Designing an antibody Fv against Ribonuclease 3

The target is Ribonuclease 3: MLKKFITQYWEKLAKSMLDPPQDPKTSLQEWTQKNKLPLPEYELVKQTGPAHNPEFTISVCIEDYGKVSACASSKKIAEQKAAELMLEKIGKDASV

The starting heavy and light chains, each numbered sequentially, are: VH: EVQLQESGTELVKPGASVKISCKASGYDSNSDFFHWVKQRPEQGLEWIGYIFSFFGWTKYNEKFKVKATLTADQSSSTAYMQLNSLTSEDSAVYFCKRNNALNKDDNYWGQGTTLTVSS VL: DIELTQSPSSLSASLGGKVTITCKASQDVGNYLGWYQHKPGKGPRLLIHYASSLRPGIPSRFRGSGSGRDYSFSISNLEGGDIATYYCLQTESPNTFGGGTKLEIK

Structure prediction before any mutation:
């Protein structure tokens, strides 16, 4: 179940790119460093659900740029999703 | 001062390929997105795709996924669009557009490259 | 790709008047919608971004509104310099232009 979800997630990301995708947290960090921005800051916003089936809501914030949030069954997956959403926001903001 | 220099007017034969360039001058940037837009007479504007030059990531309008290939050379601040298997339907003015993710006021357009596909 | 249905395709109006152009998206675009002016022989000019935010230097007689799938753009106190073709552009996923609206002044 989790392996299939992770595989589908990366397949979706790969379909939108020419090169094989990097981990979105690494990509976001690399972009902030090259632009001399502070590193992305991840924060646990809330945790819900039973202990054996939790839901984590994680936000990522880049000072002076913005903030987005994502939910997942683990903190690590929620952080990766939040980073991907931030990279998508960067693209949308640069498209007008 | 930022300027976009597109490659000059192209006259090409059907079936050929062409590579159009768009060079940004005046600074280097790690947050530039280069967009390509097609304009045919009487048919309005069509968005082709963009490239995020820092990563080389591209997104395409589905209509152009096979027709166009976008690349960029970050060291020279130049974006490229290759158009393949040219037909008369590809005759158009092609604009490049530059945006910066960190400066929302950066919205610069080239003057367009006219492509004519003729036997 | 998200389709934008822009209406009308052409308009004829009088100096000093008001016109309204609509843009309907095939799905919710989350206010990631802008309005462009395009005049012959010039590059396109962005007037409004994020549905309603006026770009620096653009007169307030240009206005945008809407949300979700339904967006509107209006020009009040029409001037001769407003003769152009106007386009909506969505940037939610991926980018698409509307079909355009050609504005003429009689």

All structures and binding effects here come from computational predictions, not measurements.

Round 1. Does the variant with heavy L102F and light Y32L bind less well than the starting design? Prediction: yes, far less well. Heavy L102, in CDR-H3, rests against target W31, N35, L37 and Y65, and light Y32 against target K92. The variant has no reliable pose, so neither substitution can be singled out. The start remains the running best.

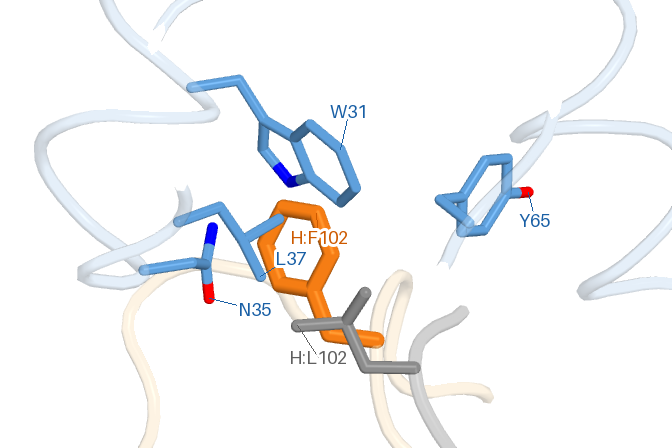
Heavy L102F on the earlier pose near target W31, N35, L37 and Y65, with the old side chain gray, the new one orange and target residues blue. Each close-up shows one of several predicted models, with close polar atoms joined by dashes; a bond that most other predictions lack is treated as absent in the text.

Round 2. Do heavy T58L and light H49I enhance binding? Prediction: no, it is about the same. Neither side chain at heavy 58 keeps hold of the target, and light I49 covers target V96 as the histidine does. Both substitutions are set aside.

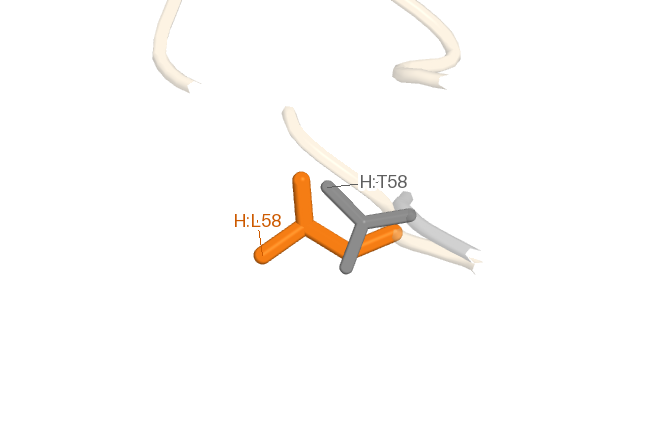
Heavy T58L, with the old binder overlaid on the new pose and no target residue close enough to draw.

Round 3. Assume heavy S31T and light-chain residues unchanged, with heavy N107L added. Is binding expected to drop? Prediction: no, it stays roughly level. Heavy 31 loses its hydrogen bonds to target W31 and N35, and heavy 107 trades a bond to the target V96 backbone for nonpolar contact. New backbone bonds at target A94 and S95 may compensate. The running best stands.

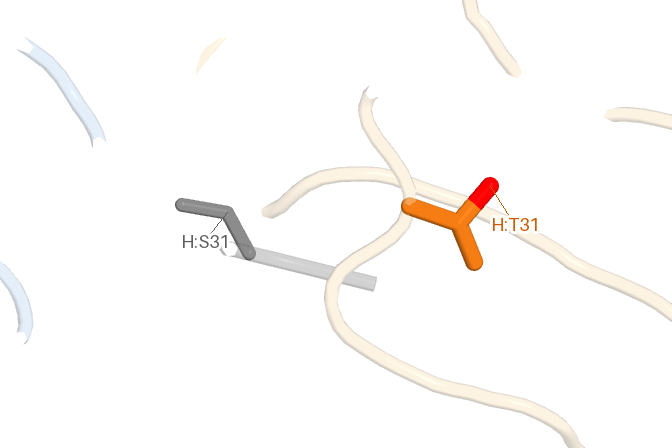
Heavy S31T, with the old binder overlaid on the new pose and no target residue within drawing range.

Round 4. Does the heavy W57M and L102F variant bind less well than the running best? Prediction: yes, less well. Heavy W57, in CDR-H2, lies against target S27 and L87, and the variant has no dependable pose. Phenylalanine at heavy 102 has now featured in two setbacks, though never alone.

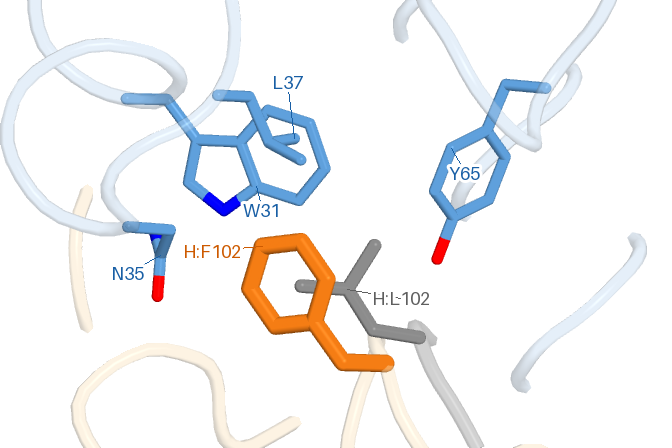
Heavy L102F with target W31, N35, L37 and Y65.

Round 5. Does heavy L102K enhance binding? Prediction: no, it reduces binding. The pose is again uncertain, but this time one substitution is responsible. A charge probably sits poorly in the largely nonpolar patch formed by target W31, L37 and Y65.

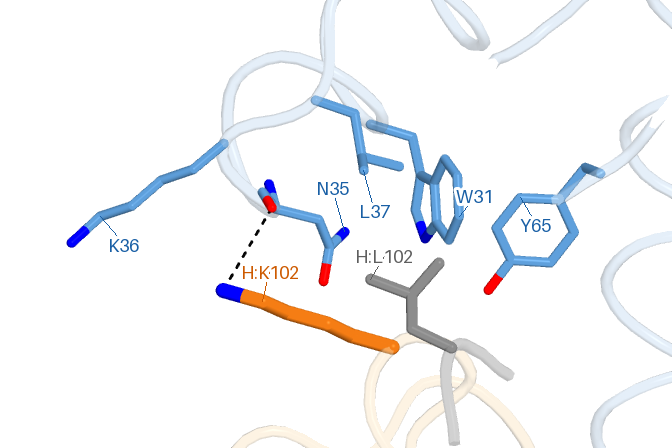
Heavy L102K with target W31, N35, K36, L37 and Y65.

Round 6. With heavy T58G and N100K, is binding expected to drop? Prediction: yes, it drops. Heavy G58 only grazes target S16 to L18, and heavy 100 gives up its faint touch on target A94. Heavy N30 lets go of target W31 and K34, while heavy K59 gains a salt bridge to target E88. These mixed changes offer no clear cause, and the start still leads.

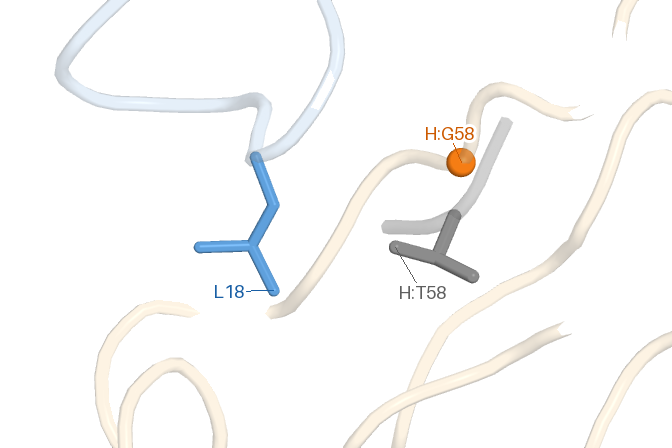
Heavy T58G with target L18.

Round 7. Does the variant with heavy L102I and light E92D bind less well? Prediction: no, it binds better. Heavy I102 keeps target W31, N35 and L37 but releases Y65. Its neighbor, heavy A101, now meets target W31 and forms a backbone hydrogen bond with Y65. The shorter light D92 preserves the salt bridge to target K92. CDR-H3 may be better seated, though the credit belongs to the pair. Both enter the running best.

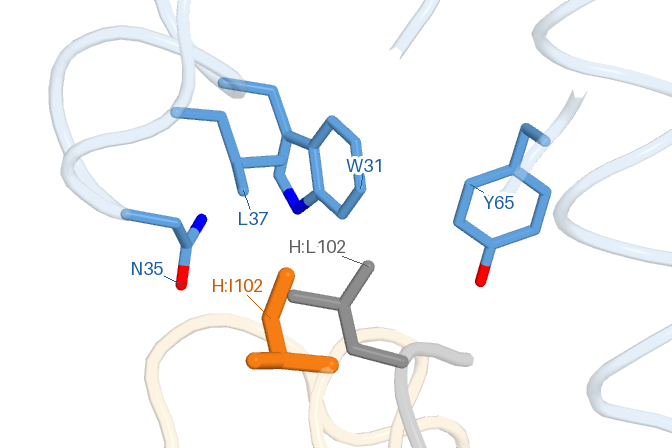
Heavy L102I with target W31, N35, L37 and Y65.

Round 8. Do light T91N and N95T enhance binding? Prediction: no, they reduce it sharply. In CDR-L3, light N91 retains the threonine's bond to the target K92 backbone and its contact with V96, but loses S95. Light 95 also loses its slight touch on target S95. The pose shifts and heavy H35 no longer bonds to target A94, suggesting a disturbed grip on the target's tail. Neither is kept.

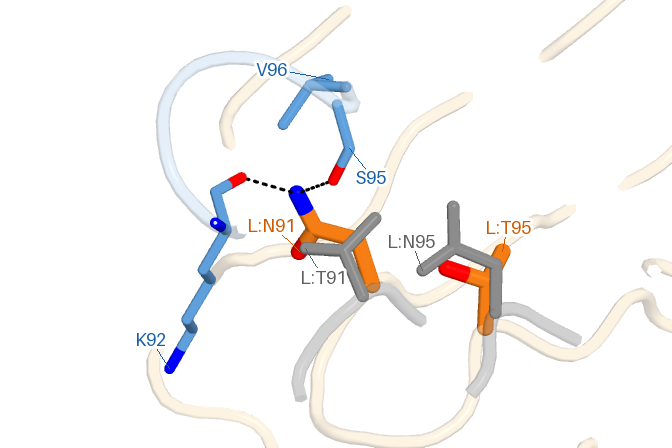
Light T91N and N95T with target K92, S95 and V96.

Round 9. Suppose heavy N30T is introduced. Is binding expected to fall? Prediction: yes, it falls. Both side chains lean on target K34, so the contacts do not explain the loss. Asparagine stays.

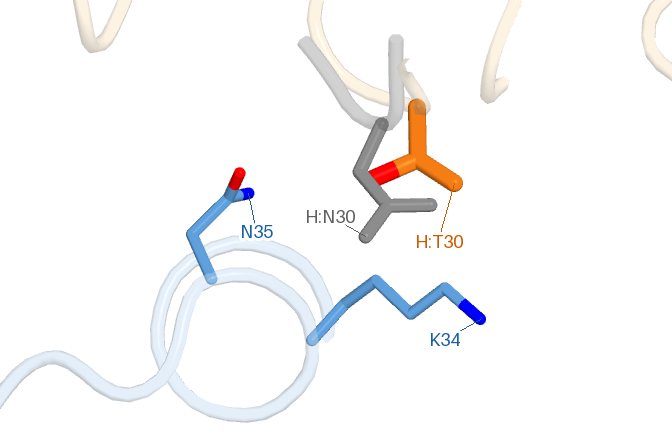
Heavy N30T with target K34 and N35.

Round 10. Does the heavy H35Y variant bind less well than the running best? Prediction: yes, much less well. Heavy H35 hydrogen-bonds to the target A94 backbone and sits against S95. With tyrosine, no trustworthy pose emerges. The longer side chain probably crowds the tail that histidine helps hold.

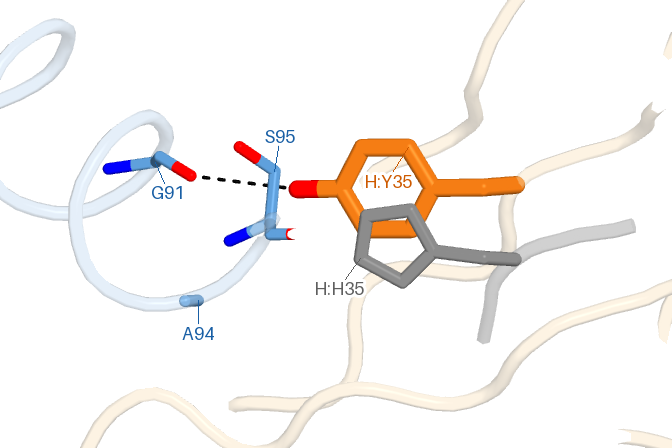
Heavy H35Y with target G91, A94 and S95.

Round 11. Does heavy S31N enhance binding? Prediction: yes, it does. In CDR-H1, asparagine keeps both of serine's hydrogen bonds, to target W31 and N35, which threonine lacks in round 3. Some packing on target W31 and K34 disappears, while heavy N99 gains a bond to the target V96 backbone. The longer amide may reach its partners more comfortably. It joins the running best.

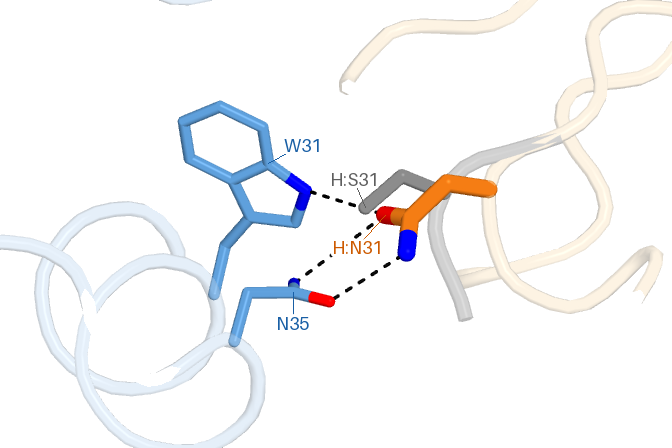
Heavy S31N with target W31 and N35.

Round 12. Assume heavy S53T and light T91V are made. Is binding expected to drop? Prediction: no, it rises. Heavy 53 has no lasting target contact either way. Light V91 gives up the bond to the target K92 backbone but still fits against S95 and V96. Alongside round 8, this suggests that a compact, branched shape matters more here than the hydrogen bond, although neither round isolates the position. Both substitutions carry forward.

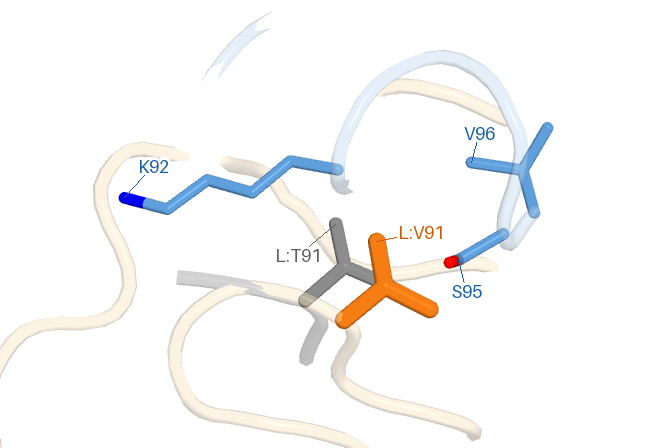
Light T91V with target K92, S95 and V96.

Round 13. Does the heavy F52Y and N100Y variant bind less well? Prediction: yes, less well. Heavy 52 goes from brushing target W31 to packing and hydrogen-bonding with it, while heavy 100 loses its weak contact with target A94. However, heavy N31 loses its bond to target W31, and heavy F54 and A101 slip off that ring. The new bond may cost more than it brings, and the running best is unchanged.

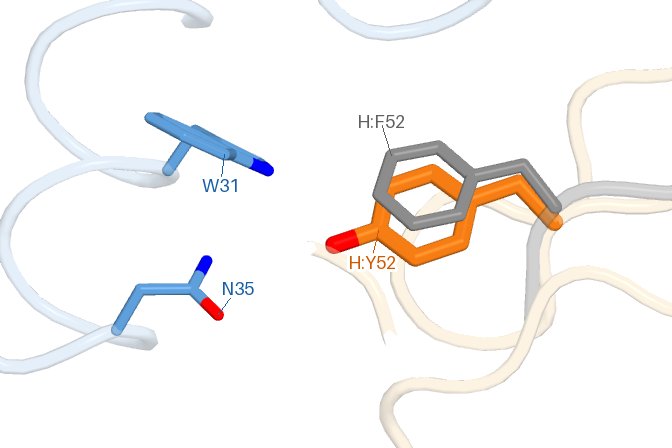
Heavy F52Y with target W31 and N35.

Round 14. Do heavy F54E and light D92Q enhance binding? Prediction: no, they weaken it greatly. Heavy E54 gains a salt bridge to target K34 but abandons the phenylalanine's contact with target W31. Light Q92 turns the salt bridge with target K92 into a neutral hydrogen bond. Either change could be costly, and both are dropped.

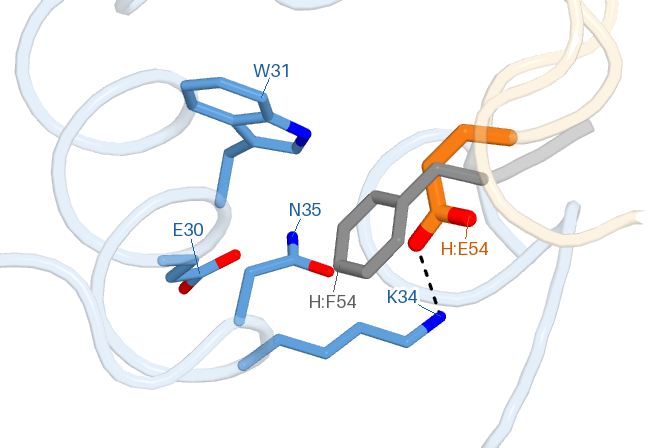
Heavy F54E with target E30, W31, K34 and N35.

Round 15. With heavy Y50V and F54Y, is binding expected to decline? Prediction: yes, steeply. Heavy Y54 still covers target W31 and K34, while heavy 50 loses a marginal contact with target S95. The pose moves, separating heavy W57 from target S27 and breaking heavy N107's bond to target V96. The ring at heavy 50 may support its neighbors, or the added hydroxyl may fit poorly. Neither is retained.

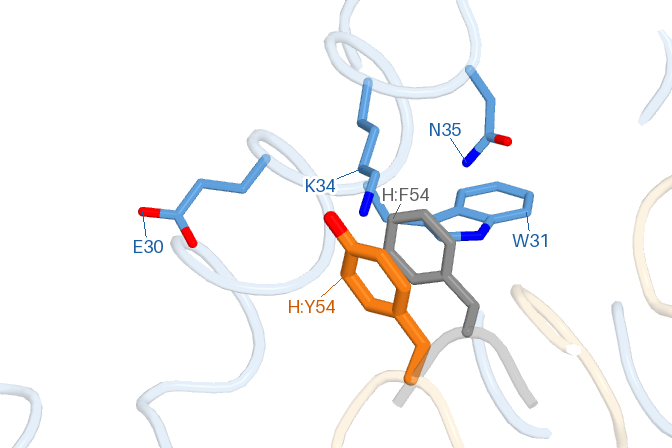
Heavy F54Y with target E30, W31, K34 and N35.

Round 16. Does the variant with heavy I102W and light L89F bind less well than the running best? Prediction: yes, far less well. Heavy W102 reaches target Y65 but loses N35, and light 89 only skims target S95 in either form. Heavy K97, A101 and K104 lose backbone bonds to target V96, Y65 and D64, respectively. The bulky ring may displace CDR-H3, though light F89 could contribute.

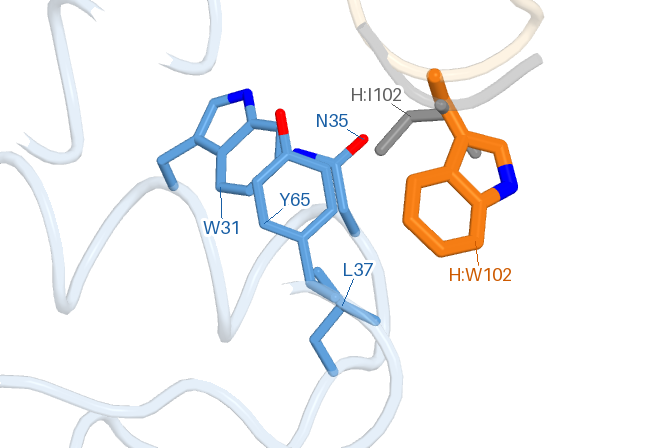
Heavy I102W with target W31, N35, L37 and Y65.

The overall best is the round 12 design, carrying heavy S31N, S53T and L102I with light T91V and E92D. It has a confidently modelled interface and is predicted to bind far better than the start.

Its sequences are: VH: EVQLQESGTELVKPGASVKISCKASGYDSNNDFFHWVKQRPEQGLEWIGYIFTFFGWTKYNEKFKVKATLTADQSSSTAYMQLNSLTSEDSAVYFCKRNNAINKDDNYWGQGTTLTVSS VL: DIELTQSPSSLSASLGGKVTITCKASQDVGNYLGWYQHKPGKGPRLLIHYASSLRPGIPSRFRGSGSGRDYSFSISNLEGGDIATYYCLQVDSPNTFGGGTKLEIK

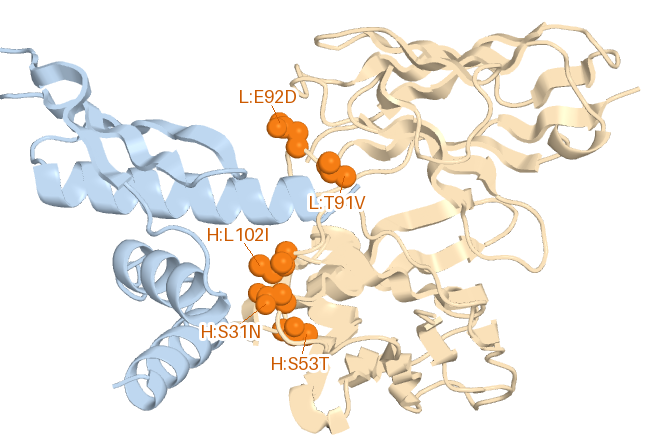
The final complex, with the target pale blue, the binder pale orange and side chains that differ from the start as orange spheres.

So what does this target want? Around target W31, the predictions favor a small amide at heavy 31 for hydrogen bonding and a medium, branched nonpolar side chain at heavy 102. The aromatic heavy F54, F55 and W57 cover the surface spanning target S27, W31, K34 and L87.

At the target's tail, A94 to V96, they favor keeping the backbone bonds from heavy H35, K97 and N107 and light Y36, with a compact valine at light 91. An acidic residue at light 92 pairs with target K92.

The predictions argue against lysine at heavy 102, tyrosine at heavy 35 and threonine at heavy 30. Less certainly, since the evidence comes from paired substitutions, they discourage large rings at heavy 102 and new polar contacts that come at the expense of packing on target W31.